# An antibody Fv against a Variovorax finger-like domain

An arginine on a strand, directly after a cysteine, is the landmark of this site on an MJ0042 family finger-like domain-containing protein from Variovorax. Nothing here has been tested at the bench: the structures and all effects on binding are a model's predictions.

Target sequence: MALEKMLEVLRERLDVEKARDSQKAVWQAFWNEAQKESGKPIPCPFCFVHTNQVNRIIPLPNEGKVARGRCEVCRNEYRWPDADA

Starting heavy and light chains: VH: EVKLDETGGGLVQPGRPMKLSCVASGFTFSDYFMNWVRQSPEKGLEWVAQIEKKKDGGETYYSDSVKGRFTISRDDSKSSVYLQMNNLRAEDMGIYYCTSDKGVPEYWGQGTLVTVSA VL: DVVMTQTPLSLPVSLGDQASISCRSSQSFTGNKKIGILHWYLQKPGQSPKLLIYKISNRASGVPDRFSGSGSGTDFTLKISRVEAEDLGVYFCSQLYGHLITFGGGTKLEIK

Backbone model:
Amino acid sequence: MALEKMLEVLRERLDVEKARDSQKAVWQAFWNEAQKESGKPIPCPFCFVHTNQVNRIIPLPNEGKVARGRCEVCRNEYRWPDADA
Amino acid sequence: EVKLDETGGGLVQPGRPMKLSCVASGFTFSDYFMNWVRQSPEKGLEWVAQIEKKKDGGETYYSDSVKGRFTISRDDSKSSVYLQMNNLRAEDMGIYYCTSDKGVPEYWGQGTLVTVSA
Amino acid sequence: DVVMTQTPLSLPVSLGDQASISCRSSQSFTGNKKIGILHWYLQKPGQSPKLLIYKISNRASGVPDRFSGSGSGTDFTLKISRVEAEDLGVYFCSQLYGHLITFGGGTKLEIK
């Protein structure tokens, strides 16, 4: 539930940043790898589109029922519902 | 209207301390990182220190040129950020700006001049 | 260390001209590559720097559309389509990589 909402928010950001279909596919592959291995970074969509870098989204403390993450490089904040909190 | 007002600059002898203050208004201070940036003819603009939002841990960061000598702090109840500068040297002189930062240093004060002279 | 190189250092123009300012980031030694996000500032005479363009191409609030930013990777450009007297001053690029902030040396835009 929370991971599905996070993915939705990050994919919407790829669209906002006008990612090409090939960029979305490669970004999605990095997301999928991060789900398999806890050490792999969840990639910032902004940085991926504009710098072609895989930069880690670092978790922040929740604000109530809202989960938060921040890119370690661009410091964009991403927010999604965390109903399991 | 956003305002950032730096104070505390002036003439100081080498090796002595000085404390800068910056008072902010016109935005939600607690939602911003705060930075100090200095400007001199020799080095241009140079980032000095940053302090994170307290709700996200309040972590501090320093440029290598000031690490161990300078301390950044904030008081959100007063919408203020401070820079304690110890063991000042000639290379520290310049105009010091505080900046508020919500992803990029967006708002800057007018600056306060620090002169280091024997 | 990241080095931000701006060209030209001085750019004399006539009012109404197009102006173009370049910024390039580089590492001063081998190590981890730090490809950050570029921003632009304008410092008018007697004033503090003011944010002009953030995150490569986004205009800050109140910045006219004659200003545009572009670029990728390590090479970036600020363009002014028609220079006005209020645009004169020193332009700085800045790279933000997490908490690390680096500034270019500046480009002075001035009247011929």

Residues are numbered sequentially along each chain, without an antibody numbering scheme. Each mutant is compared with the parent, meaning the best design up to that point.

## Light-chain I56S+Y97F

Q: What does light-chain I56S+Y97F do?

A: It underperforms badly in silico, with no reliable binding pose. In the parent, Ile56 in CDR-L2 grazes the target's His50, and Tyr97 in CDR-L3 rests against the target's Val73. The mutant gives up both a hydrophobic side chain and a ring hydroxyl, and either loss could be responsible.

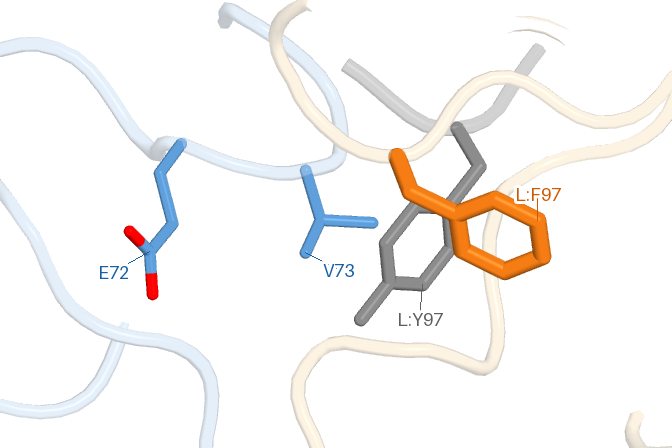
Light-chain Y97F beside target Glu72 and Val73, with the old side chain gray, the new one orange and target residues blue. Here and below, any dashes link polar atoms that lie close in one sampled model; only those that persist from model to model count as bonds in the text.

## Light-chain K55G

Q: How does light-chain K55G fare?

A: It is expected to be a much weaker binder. Lys55 in CDR-L2 lies against the target's Phe46 and hydrogen-bonds to its Asn76. Glycine has neither the hydrocarbon stem nor the amino tip for these jobs, which may be why the model cannot place the mutant confidently.

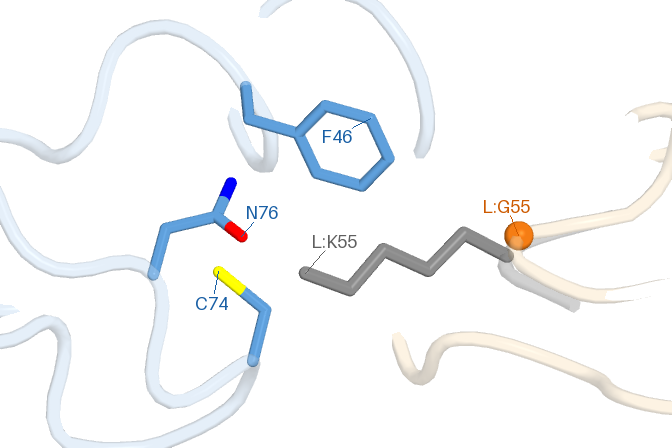
Light-chain K55G, laid onto the parent's pose, with target Phe46, Cys74 and Asn76.

## Heavy-chain D101A + light-chain G98E

Q: What happens when heavy-chain D101A is combined with light-chain G98E?

A: The pair is expected to hurt greatly, and no dependable pose emerges. Asp101 in CDR-H3 forms a salt bridge with the target's Arg75, while the backbone of Gly98 in CDR-L3 hydrogen-bonds to Arg75 and to the target's Val73 backbone. Alanine removes the charge and glutamate may crowd that close approach, but the two effects cannot be separated.

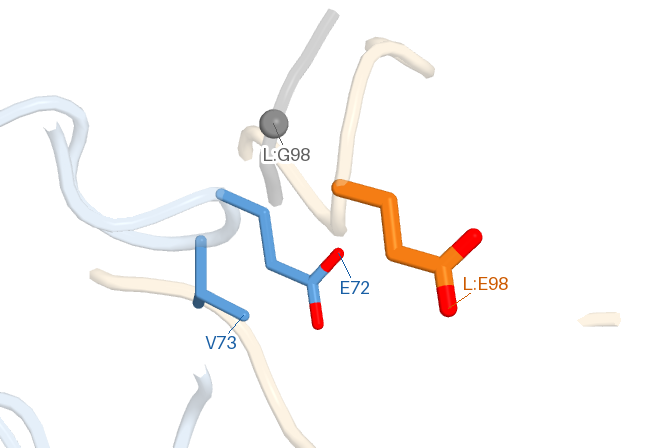
Light-chain G98E near target Glu72 and Val73.

## Heavy-chain F33P + light-chain G98D

Q: How does heavy-chain F33P with light-chain G98D compare?

A: This mutant falls far short in silico, and its placement is uncertain. Proline removes the CDR-H1 ring that lies against the target's Arg70. Aspartate puts a side chain where Gly98 meets the target's backbone, and an acid near the target's Glu72. Either change could do the damage.

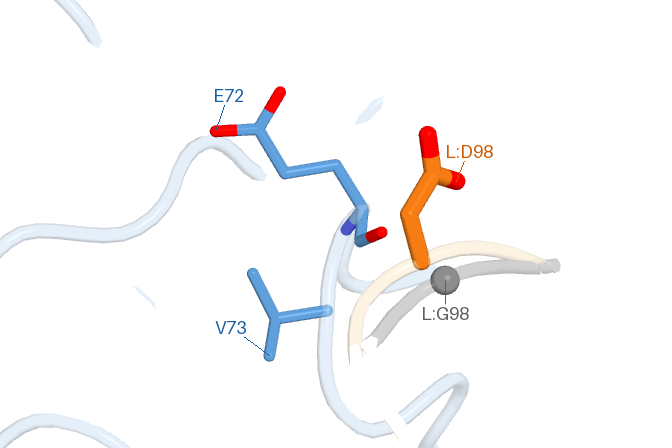
Light-chain G98D near target Glu72 and Val73.

## Heavy-chain F33W

Q: What is the effect of heavy-chain F33W?

A: Predicted binding is about unchanged, so the parent stays. Phe33 touches the target's Arg70, and the larger tryptophan reaches Arg75 too. Heavy-chain Lys55 gains packing against target Glu63, and heavy-chain Lys53 moves away from the like-charged Arg70, but heavy-chain Asp56 nears the target's acidic Glu77. These gains and costs may cancel.

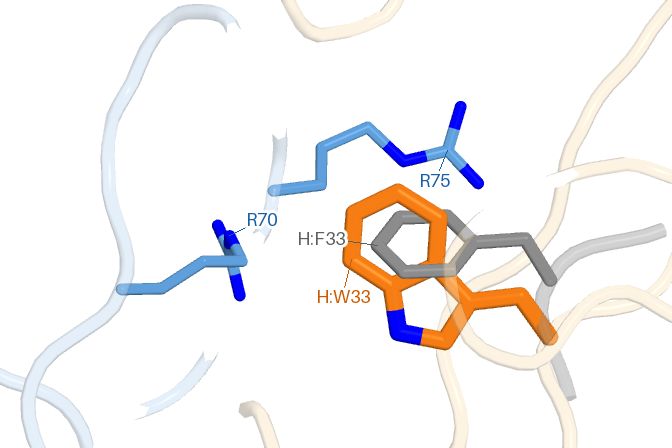
Heavy-chain F33W with target Arg70 and Arg75.

## Light-chain L96S

Q: What does light-chain L96S do?

A: It outperforms the parent in silico and is carried forward. Leu96 in CDR-L3 presses on the target's Arg75, whereas serine only brushes its Val73. Arg75 loses its bonds to heavy-chain Asp101 and light-chain Gly98 but gains a hydrogen bond from heavy-chain Gln50. Light-chain Lys55 adds another to the backbone of target Cys74. The smaller side chain may give Arg75 room to settle differently.

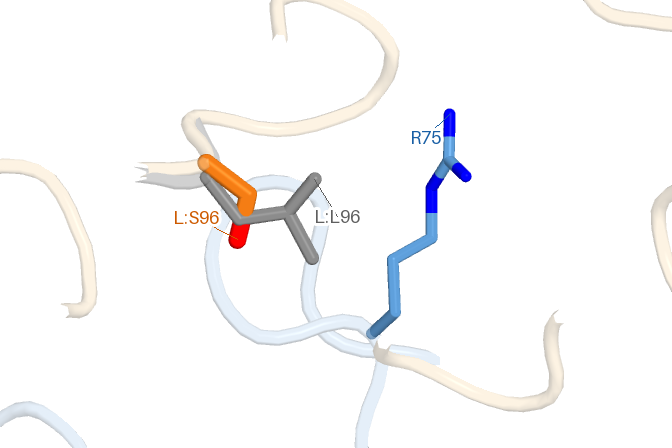
Light-chain L96S beside target Arg75.

## Light-chain H99Q

Q: What follows from light-chain H99Q?

A: Much weaker binding is expected, with no trustworthy pose. His99 in CDR-L3 makes only glancing contact with the target's Arg75, too little to explain so large an effect. Its ring may help shape the loop.

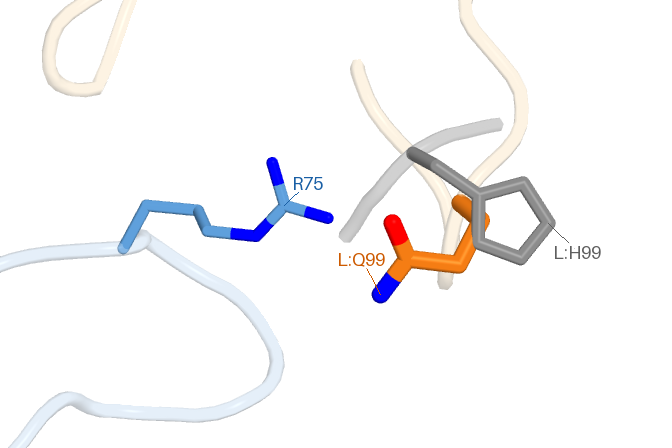
Light-chain H99Q, laid onto the parent's pose, with target Arg75.

## Heavy-chain K53E + light-chain I35V

Q: How does heavy-chain K53E fare alongside light-chain I35V?

A: Together they underperform severely in silico and leave the pose unresolved. Lys53 in CDR-H2 sits near the target's Arg68 and Arg70 but pairs with its Glu77, so an acid could ease two repulsions while creating another. Ile35 in CDR-L1 contacts target Thr51 and Gln53, with a backbone hydrogen bond to the latter, and valine shortens its reach. Neither change is tested alone.

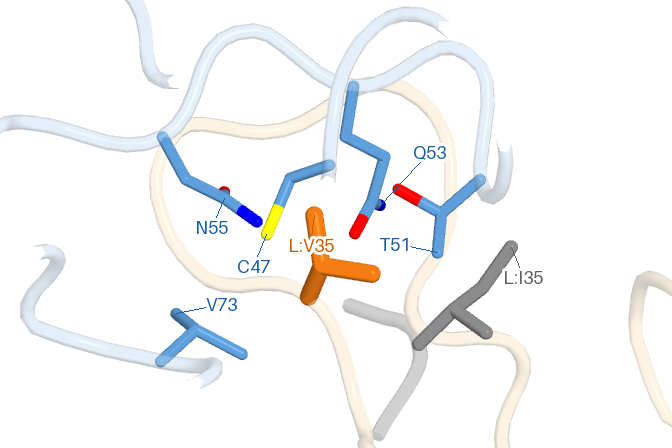
Light-chain I35V, laid onto the parent's pose, with target Thr51, Gln53 and their neighbours.

## Light-chain I56M

Q: What does light-chain I56M bring?

A: It is expected to help, and this mutant becomes the parent. Ile56 sits against the target's helical His50, while methionine touches His50 and Thr51 only lightly. The contacts do not explain the gain, though a flexible, unbranched side chain may fit more easily beside the helix.

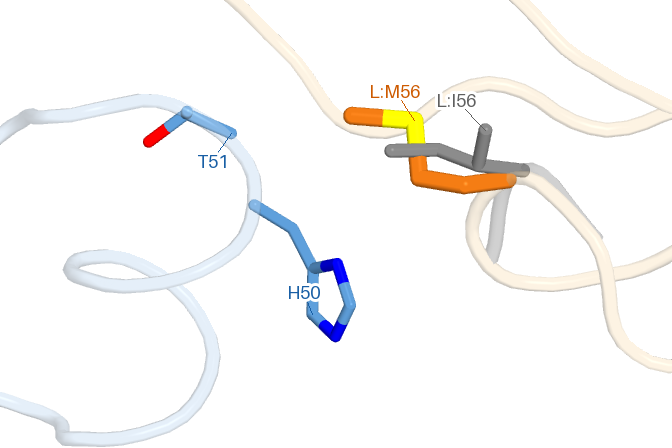
Light-chain I56M with target His50 and Thr51.

## Light-chain K55V

Q: What is the result of light-chain K55V?

A: The change is expected to hurt badly, and the model finds no convincing pose. Lys55 now packs against target Phe46 and hydrogen-bonds to both Asn76 and the Cys74 backbone. Valine is hydrophobic but, like glycine, lacks the reach and the donor group, suggesting that these matter here.

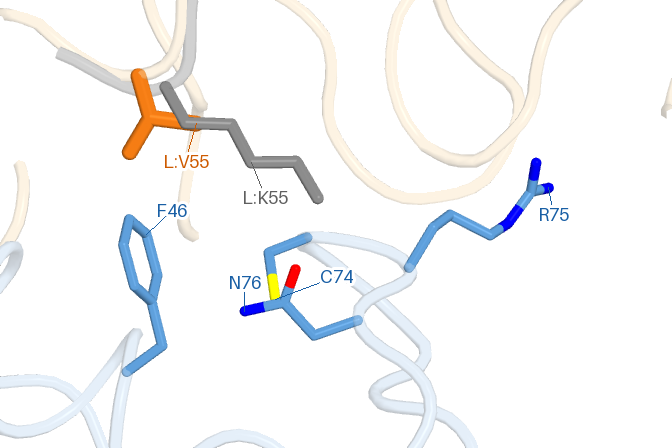
Light-chain K55V, laid onto the parent's pose, with target Phe46, Cys74, Arg75 and Asn76.

## Heavy-chain K53P

Q: How does heavy-chain K53P compare with the parent?

A: A far weaker binder is expected, with no settled pose. Proline removes a positive charge near the target's Arg68 and Arg70, but also the salt bridge to its Glu77. It restricts the backbone too, so a distorted CDR-H2 may contribute.

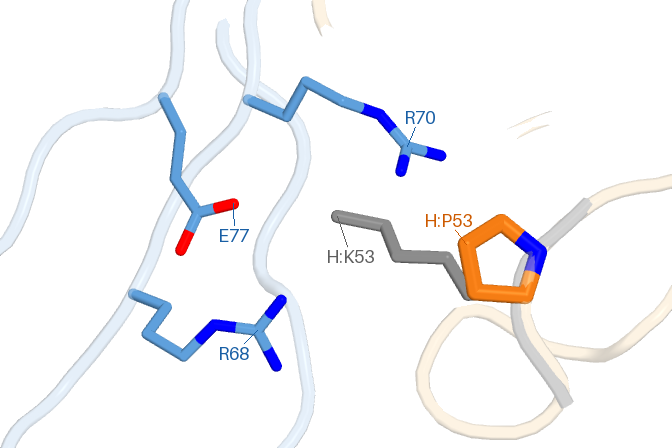
Heavy-chain K53P, laid onto the parent's pose, with target Arg68, Arg70 and Glu77.

## Heavy-chain D56S

Q: What happens with heavy-chain D56S?

A: It underperforms by a wide margin in silico. Asp56 in CDR-H2 forms salt bridges with the target's Arg68 and Arg70 and nestles against its Leu60. Serine is polar but cannot balance those charges, a likely reason that no reliable pose is found.

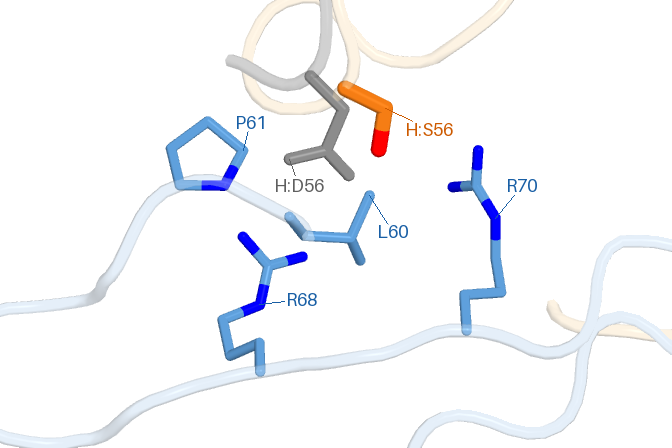
Heavy-chain D56S, laid onto the parent's pose, with target Leu60, Pro61, Arg68 and Arg70.

## Heavy-chain F33D

Q: What does heavy-chain F33D do?

A: It is expected to hurt, and Phe33 stays. In this parent the ring lies against both Arg70 and Arg75 of the target. Aspartate trades that packing for a salt bridge to Arg75, and heavy-chain Lys53 draws away from target Arg68, Arg70 and its partner Glu77. A flat face against two arginines seems worth more than the new charge pair.

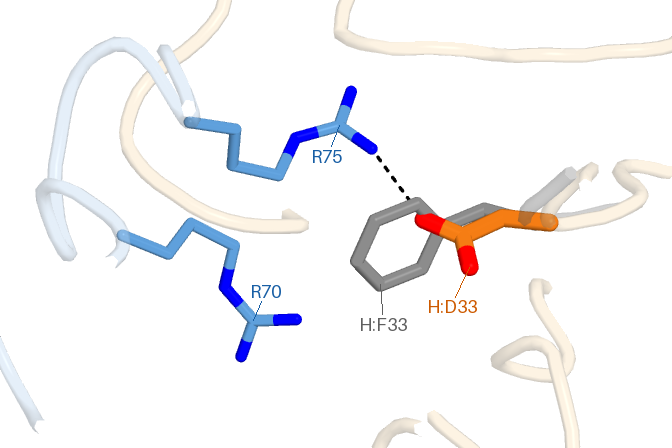
Heavy-chain F33D with target Arg70 and Arg75.

## Heavy-chain E52D+E106K

Q: How does heavy-chain E52D+E106K fare?

A: It is expected to be a stronger binder, and both changes enter the parent. Asp52 in CDR-H2 keeps the salt bridge that glutamate makes with the target's Arg70. Position 106 in CDR-H3 has no lasting target contact with either side chain. A shorter acid might hold the bridge more firmly, or the charge reversal might act indirectly, but the contacts single out neither.

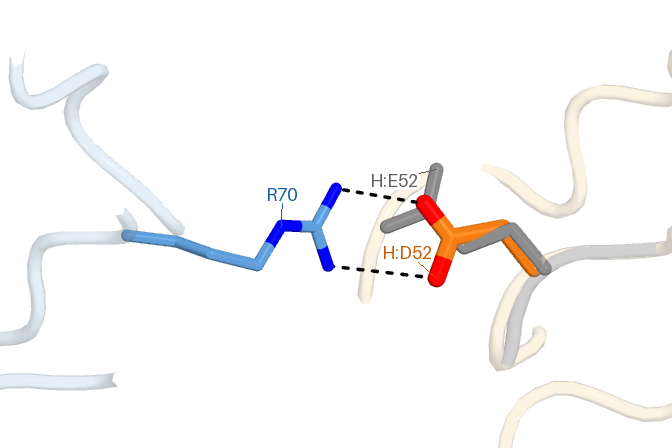
Heavy-chain E52D beside target Arg70.

## Heavy-chain F33W on the current parent

Q: What does heavy-chain F33W do in this background?

A: Here it underperforms in silico and is not kept. Phenylalanine already reaches the target's Arg70 and Arg75, so tryptophan adds no new partner. Heavy-chain Lys53 moves away from target Arg68, which hardly explains a loss. The extra bulk, neutral earlier, may fit the altered surroundings less well.

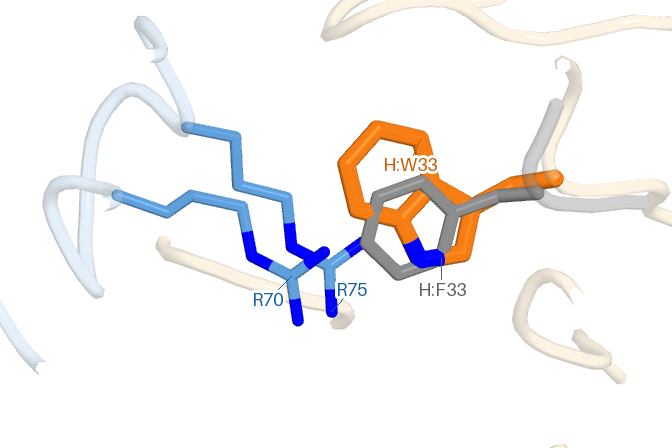
Heavy-chain F33W with target Arg70 and Arg75.

## Heavy-chain D56W

Q: What is the effect of heavy-chain D56W?

A: It is expected to hurt greatly, leaving the pose in doubt. Tryptophan could in principle cover the target's Leu60, but it gives up the salt bridges to Arg68 and Arg70. Since the small serine also fares poorly, the missing negative charge is the likeliest shared cause.

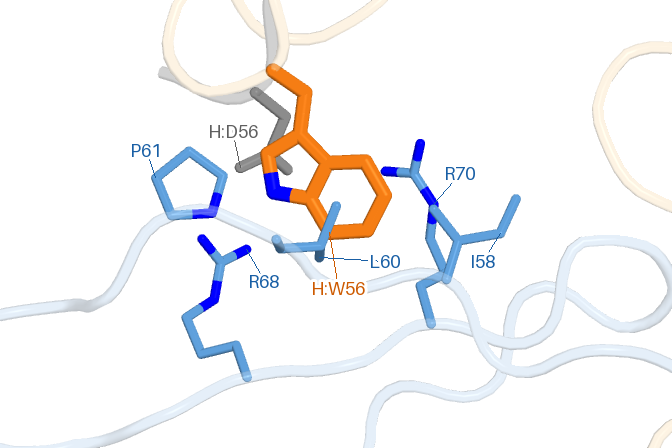
Heavy-chain D56W, laid onto the parent's pose, with target Leu60, Arg68, Arg70 and their neighbours.

## Light-chain I37G+K55R

Q: How does light-chain I37G+K55R compare?

A: It underperforms heavily in silico and cannot be placed with confidence. Glycine strips away the CDR-L1 side chain that covers the target's Phe46 and Cys74. Arginine keeps the charge of Lys55, but its broader tip may not fit the hydrogen bonds to target Asn76 and the Cys74 backbone. Either change may be to blame.

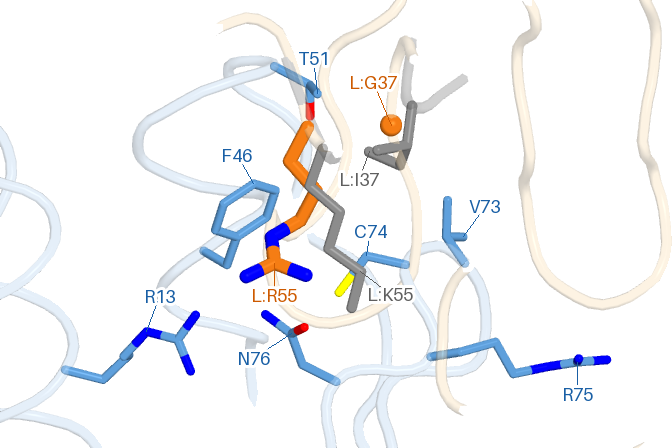
Light-chain I37G+K55R, laid onto the parent's pose, with target Phe46, Cys74, Asn76 and their neighbours.

## The overall best design

The best design carries heavy-chain E52D+E106K and light-chain I56M+L96S. It far outperforms the starting design in silico, and its interface is modelled with confidence.

Final heavy and light chains: VH: EVKLDETGGGLVQPGRPMKLSCVASGFTFSDYFMNWVRQSPEKGLEWVAQIDKKKDGGETYYSDSVKGRFTISRDDSKSSVYLQMNNLRAEDMGIYYCTSDKGVPKYWGQGTLVTVSA VL: DVVMTQTPLSLPVSLGDQASISCRSSQSFTGNKKIGILHWYLQKPGQSPKLLIYKMSNRASGVPDRFSGSGSGTDFTLKISRVEAEDLGVYFCSQSYGHLITFGGGTKLEIK

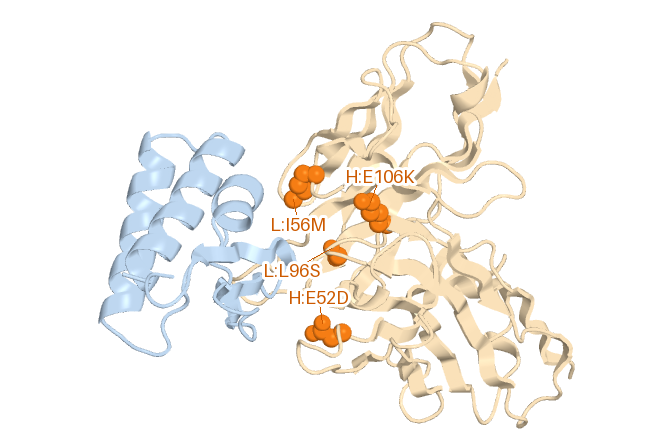
The final complex, with the target pale blue, the binder pale orange and the side chains that differ from the start as orange spheres.

## What this target wants

The predictions favor acids and an aromatic ring against the target's arginines. On the heavy chain, Asp56 pairs with Arg68 and Arg70, Asp52 pairs with Arg70, Phe33 lies against Arg70 and Arg75, and Gln50 hydrogen-bonds to Arg75. Heavy-chain Lys55 adds a salt bridge to the target's Glu63.

On the light chain, they favor Lys55, whose stem meets target Phe46 and whose tip can bond to Asn76 and the Cys74 backbone. A small serine is preferred to leucine at 96, and methionine to isoleucine at 56. Light-chain Ile35, Ile37 and Tyr97 supply packing, and Gly98 pairs with the target's Val73 backbone, though these four are changed only in combinations.

The predictions argue against removing the charge of heavy-chain Asp56, shortening light-chain Lys55, or putting glutamine at light-chain 99 or proline at heavy-chain 53. At heavy-chain 33, they favor keeping phenylalanine over either an acid or a larger ring.